# Shaping a minibinder against 4-oxalocrotonate tautomerase

The target, 4-oxalocrotonate tautomerase from Burkholderiaceae: MPFANFKFPEGILDAATKEEIIHRTTAMFVEYFGEGVRPYSMVLVDEVVDGGWGRADETLTLAKMGIPPKQPA

The starting design, a 90-residue minibinder: SPMSFTIYISYEGGRPKIVIADRKVSPAEVAEAAKDNDVAVVVKNLDSEAARKHLARVIPFAKDAGREMADLFRSAGFDPDNAQIEITLN

Predicted starting complex, target first:
Amino acid sequence: MPFANFKFPEGILDAATKEEIIHRTTAMFVEYFGEGVRPYSMVLVDEVVDGGWGRADETLTLAKMGIPPKQPA
Amino acid sequence: SPMSFTIYISYEGGRPKIVIADRKVSPAEVAEAAKDNDVAVVVKNLDSEAARKHLARVIPFAKDAGREMADLFRSAGFDPDNAQIEITLN
């Protein structure tokens, strides 16, 4: 059963991009392992809350990336 | 029974760093395996022909996945270096 987990900082992907990741990852599973895996394929997009992602001893925040803070709907 | 593989993909300067293991491994183990190689295989048991044949299919899949997802991330305006991917094949 193929399973993929994508991890990103929260707020850098929109819903359309997350959906495309899911579709293209599923297509890759099917291309390499056959149509039989499609109903058993699972893809998660796993977002890390702002401030919880670090790289090279630096926190990667929306502010540091120049991304405006999200506004409540 | 078929061997299960886990594929860890991260990016460094937009280049995929890929670790293929026969079990889940810690982030420290992944980093060590990928230290000097863009593609590393961390397996304890390749004694069977079936396991070796399965790995031979998994390697090109992992390479293609790394490239294709980087292309998708860039087209969406997202830096691939800010992503981490884990794929388990059973």

The site has two neighbouring parts. The binder's fourth strand pairs with a target strand through backbone hydrogen bonds to Phe3, Asn5 and Lys7. The binder's second helix and the loop after it cover a largely hydrophobic target surface that includes Phe6, Phe8, Ile21, Met28, Phe29 and Tyr32, while binder Glu68 forms a salt bridge with target Arg24.

All structures and outcomes here come from computation, not measurement. Swaps always refer to the binder, and each variant is made from and compared with the running best, initially the starting design.

## The helix and its adjoining loop

Phe73Leu is predicted to bind more weakly than the start. Binder Phe73, in the helix, lies against target Phe6, Phe8 and Ile21, whereas leucine reaches only Phe8. Binder Met69 and Phe78 also lose some packing. The smaller side chain probably underfills this aromatic patch.

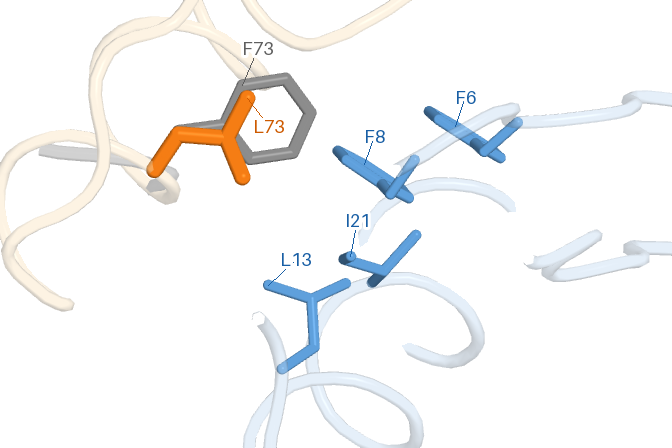
Phe73Leu near target Phe6, Phe8 and Ile21, with the old side chain gray, the new one orange and target residues blue. Throughout, dashed lines are the polar contacts of just the one model drawn; some don't hold up in repeat predictions, and the text doesn't count them.

Phe61Arg/Asn82Leu scores below the running best. In the helix, arginine keeps contact with target Tyr32 and forms a salt bridge with Glu31, but gives up the ring's packing against Met28 and Phe29. In the loop, Leu82 trades target Leu60 for Pro9, Ile12 and Met65. The lost aromatic packing may outweigh these gains.

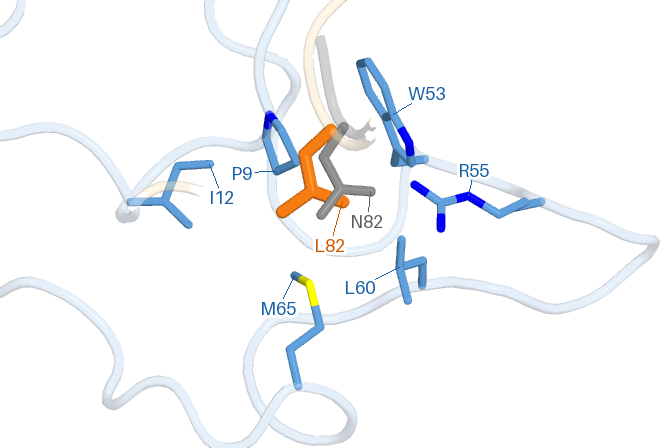
Asn82Leu among target Pro9, Ile12, Leu60 and Met65.

With Leu72Gly/Ala76Leu, predicted binding is weaker. Binder Leu72 rests against Glu20, Ile21 and Arg24 on the target helix, and glycine keeps none of this. Leu76 only grazes target Thr17, where alanine sat closely. Glycine also tends to destabilize helices, which could add to the cost.

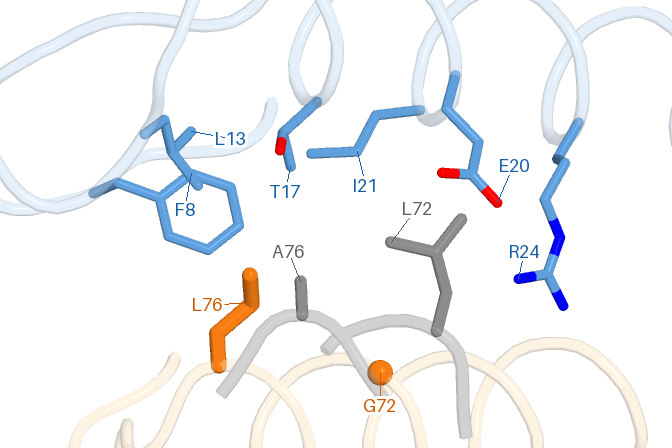
Leu72Gly/Ala76Leu opposite target Thr17, Glu20, Ile21 and Arg24.

Phe61Glu/Ala83Leu scores far below the running best. Binder Phe61 originally covers target Met28, Phe29 and Tyr32, and Ala83 meets target Phe8. The variant cannot be placed reliably on the target, so its contacts are unknown. A charge on a hydrophobic surface and crowding in the loop are both possible causes.

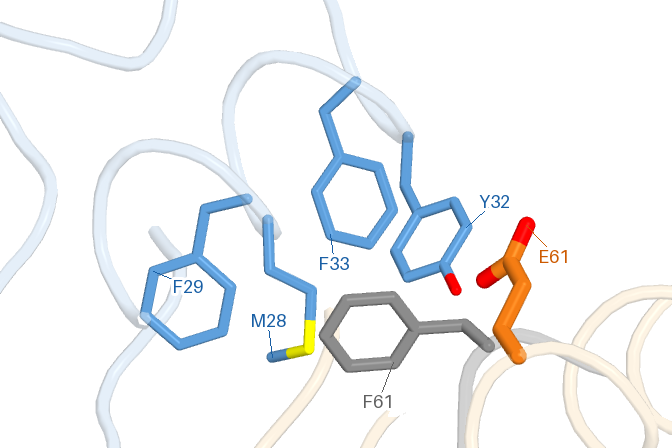
Phe61Glu with target Met28, Phe29, Tyr32 and Phe33.

Phe73Leu/Asn82Leu comes out about level with the running best. Leu73 again loses most of the ring's packing, while Leu82 meets target Pro9 and Met65, and binder Gln84 gains contact with target Trp53. Since Phe73Leu alone scores lower, Asn82Leu appears to compensate. Neither swap is kept from this variant.

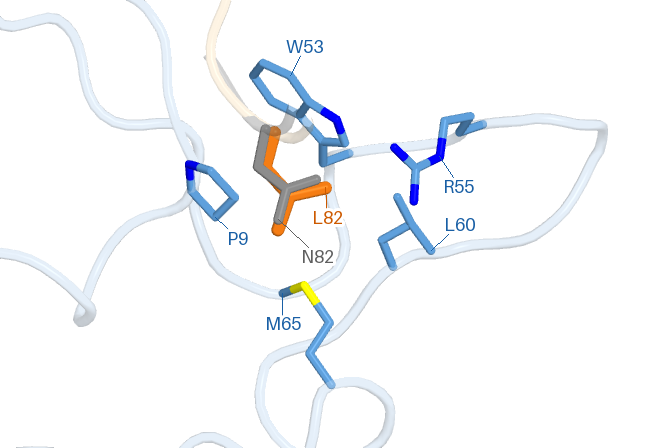
Asn82Leu beside target Pro9, Trp53, Leu60 and Met65.

## The paired strand and its neighbours

Pro60Phe/Leu89Tyr leaves predicted binding about unchanged. In the binder helix, Pro60 has no stable target contact, and phenylalanine only brushes target Tyr32. At the strand's end, tyrosine keeps leucine's contact with target Phe33 and exchanges Phe29 for Pro2, which suggests room for a ring.

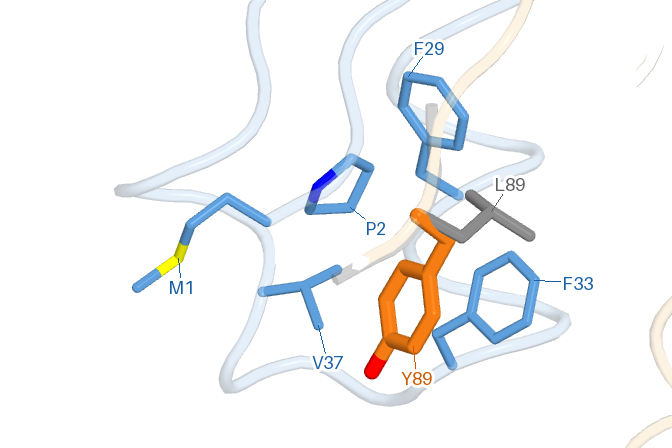
Leu89Tyr near target Pro2, Phe29 and Phe33.

Leu89Ser is predicted to bind more weakly. Leucine nestles against target Phe29 and Phe33, but serine hardly reaches even Phe33. A small polar group seems a poor partner for these rings, and a new salt bridge between binder Asp81 and target Arg55 does not make up the difference.

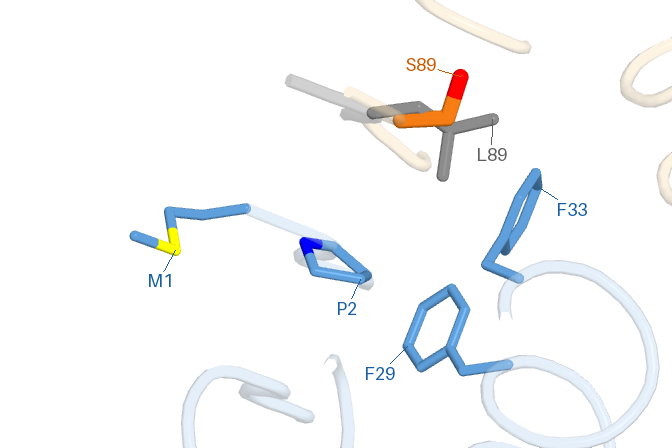
Leu89Ser beside target Phe29 and Phe33.

Tyr11Arg/Gln84Lys scores below the running best. Binder position 11, in the first strand, makes no lasting target contact with either side chain. Gln84 shares a backbone hydrogen bond with target Lys7, and Lys84 loses it. Repulsion between the lysines could loosen the pairing, though an effect of Arg11 on the binder's fold cannot be excluded.

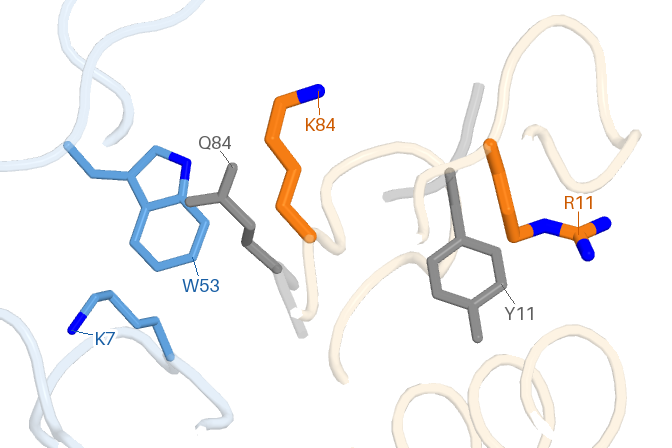
Tyr11Arg/Gln84Lys with target Lys7 and Trp53.

Asn82Leu/Leu89Ile is predicted to bind more tightly and becomes the running best. Where binder Asn82 touched target Leu60, leucine settles against Pro9, Ile12 and Met65, a nonpolar cluster suited to an aliphatic side chain. Ile89 retains target Phe29 and Phe33. The earlier compensation for Phe73Leu points to Leu82 as a contributor, although this pair does not separate the swaps.

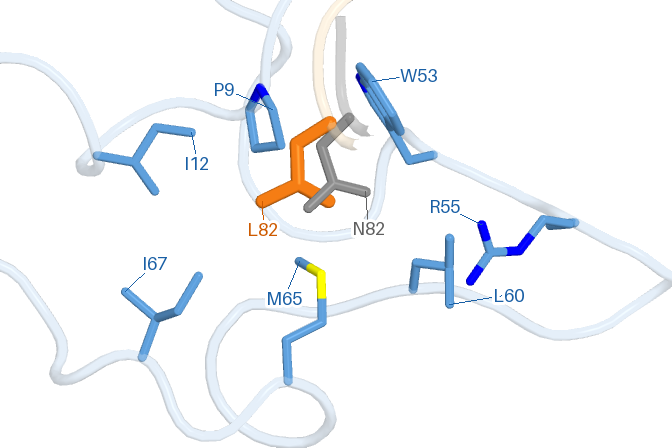
Asn82Leu with target Pro9, Ile12, Leu60 and Met65.

## Around target Met28, Tyr32 and Phe33

Phe61Tyr/Asp64Trp is predicted to bind far more weakly. In the running best, binder Phe61 contacts target Met28, Phe29, Tyr32 and Phe33, and binder Asp64 hydrogen-bonds to Tyr32. Tyr61 loses both phenylalanines, while Trp64 gives up the hydrogen bond and lies against target Met28 and Glu31. The hydroxyl may be hard to bury, or the tryptophan may displace the helix.

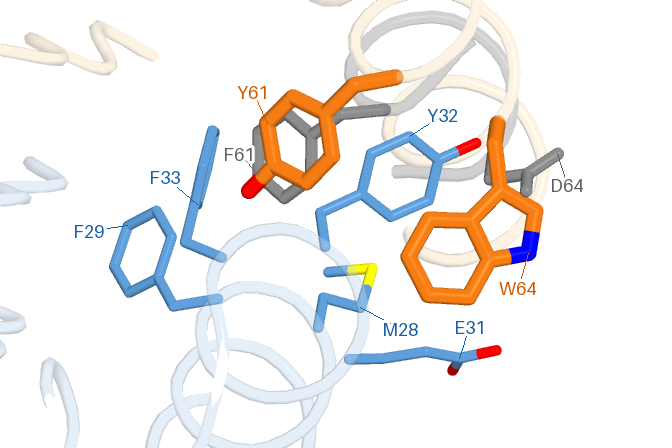
Phe61Tyr/Asp64Trp facing target Met28, Phe29, Glu31, Tyr32 and Phe33.

Ala65Phe scores above the running best and is carried forward. Alanine at this helix position touches only target Met28, while phenylalanine also reaches Phe6 and Thr25. As a lone swap it earns the credit, probably by filling space between the target's strand and helix.

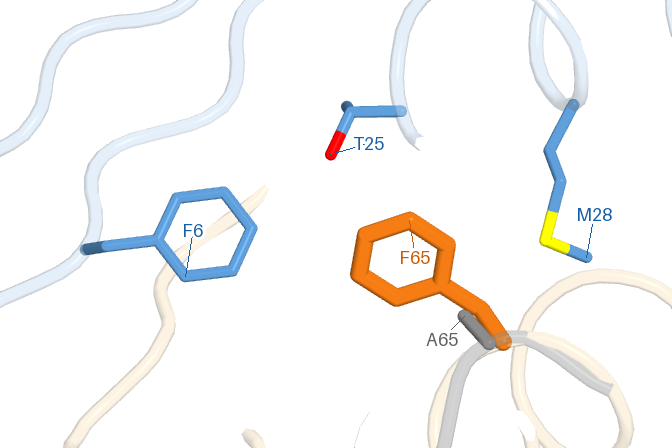
Ala65Phe among target Phe6, Thr25 and Met28.

Arg57Lys/Asp64His scores about the same and is not kept. Lysine loses arginine's hydrogen bond to the backbone of target Tyr32 and only skims Phe33. Histidine preserves aspartate's hydrogen bond to Tyr32 and adds packing against target Met28. These two helix changes may offset each other, or both may matter little.

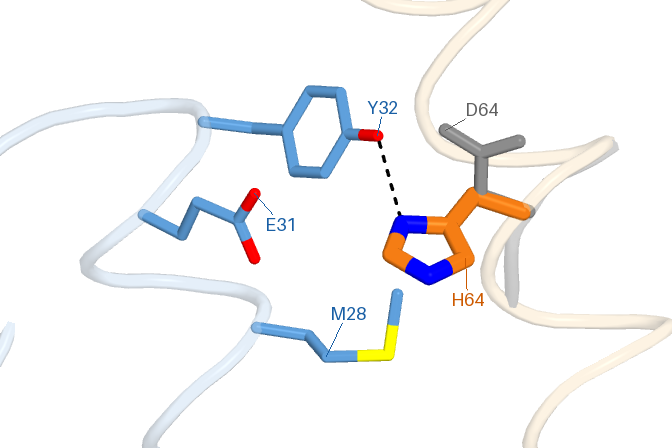
Asp64His near target Met28, Glu31 and Tyr32.

Arg57Lys/Ile89Phe makes little difference to predicted binding, so the running best stands. Lys57 holds none of arginine's target contacts. Phe89 keeps target Pro2 and Phe33 but leaves Phe29, much like the earlier tyrosine. The strand's end apparently accepts several large side chains.

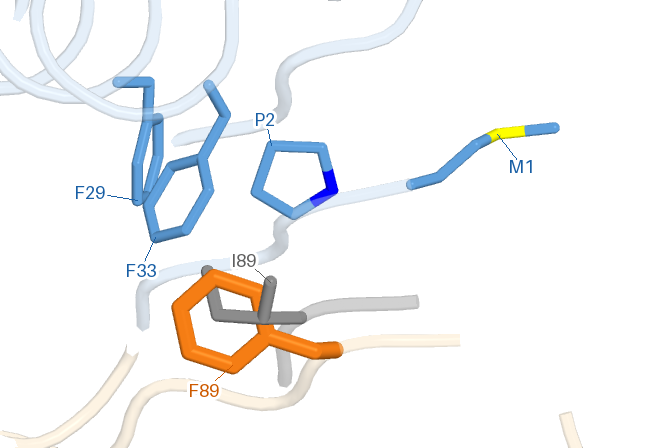
Ile89Phe beside target Pro2, Phe29 and Phe33.

Met69Leu/Ile89Thr scores below the running best. In the helix, leucine meets target Phe6 just as methionine does. Threonine, however, loses target Pro2 and Phe29 and scarcely touches Phe33. The resemblance to Leu89Ser suggests that the smaller, more polar residue is costly, though Leu69 may contribute.

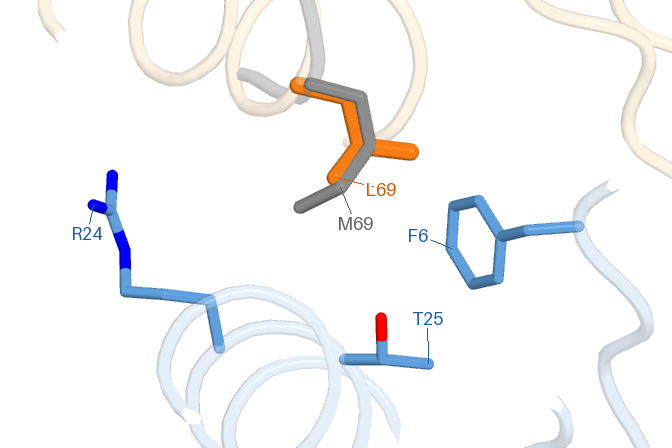
Met69Leu with target Phe6, Arg24 and Thr25.

## Around target Leu13, Thr17 and Ala4

Phe78Val/Ile87Met is predicted to bind more tightly, and both swaps join the running best. In the loop, valine keeps target Phe8 and Leu13 but loses Ile12. In the strand, methionine contacts target Ala4 and Phe29, as isoleucine did. With no new partner gained, the contacts do not explain the improvement.

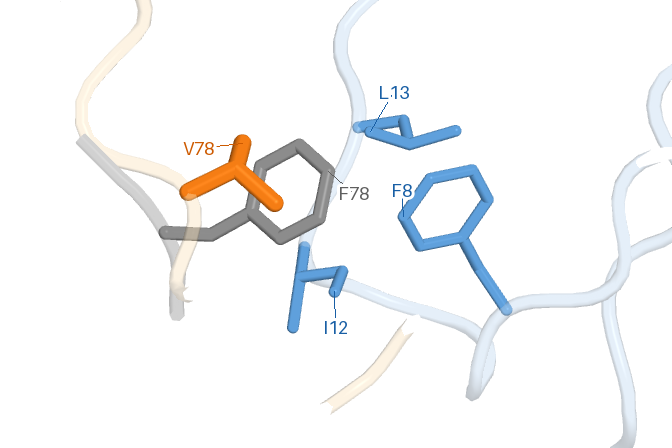
Phe78Val near target Phe8, Ile12 and Leu13.

Arg57Met/Ala76Tyr scores roughly level with the running best and is not adopted. Methionine replaces the hydrogen bond to target Tyr32 with packing against Phe33. At the helix's other end, tyrosine keeps alanine's contact with target Thr17 and extends to Glu20. The added packing brings no clear net gain.

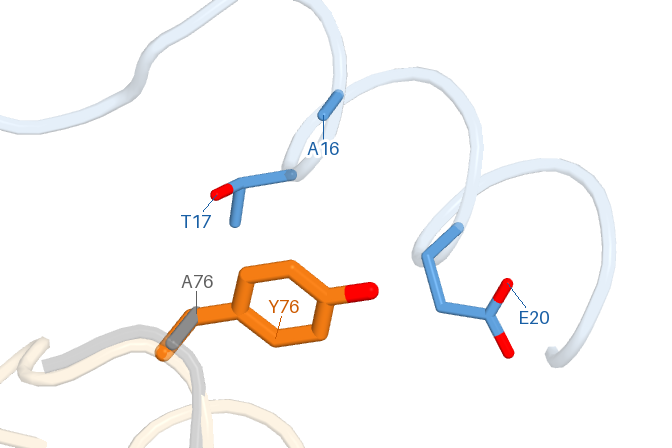
Ala76Tyr beside target Ala16, Thr17 and Glu20.

## The interface as a whole

The best design overall carries Ala65Phe/Phe78Val/Asn82Leu/Ile87Met/Leu89Ile. It scores far above the start, and its interface is predicted with confidence.

Its sequence: SPMSFTIYISYEGGRPKIVIADRKVSPAEVAEAAKDNDVAVVVKNLDSEAARKHLARVIPFAKDFGREMADLFRSAGVDPDLAQIEMTIN

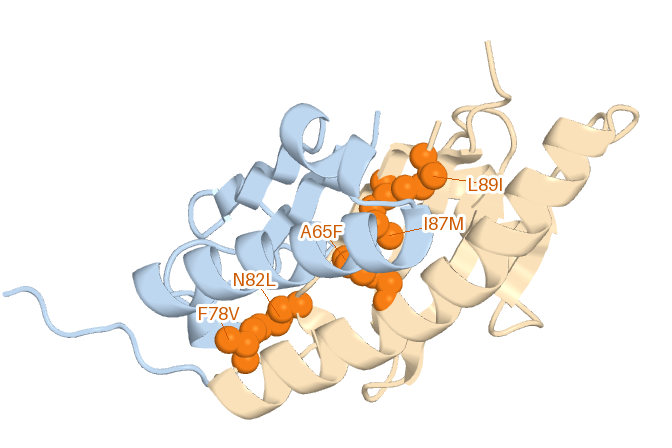
The whole final complex, with the target pale blue, the binder pale orange and side chains that differ from the start as orange spheres.

The predictions favor a binder that pairs with the target strand through the backbone of positions 84, 86 and 88 and lays a hydrophobic helix face beside it. On that helix they favor phenylalanine at 65 and 73, each supported by a single swap. Phe61 and Leu72 also look important, though their evidence comes from paired swaps. Binder Asp64 and Glu68 supply polar contacts to target Tyr32 and Arg24, while position 57 seems tolerant.

In the binder's loop and strand, the predictions favor leucine at 82, Val78 together with Met87, and a sizeable aliphatic or aromatic side chain at 89. They argue against small polar residues at 89 and against shrinking Phe73 to leucine. With less certainty about the individual swap, they also disfavor a charge or hydroxyl at 61, tryptophan at 64, glycine at 72, leucine at 83 and lysine at 84.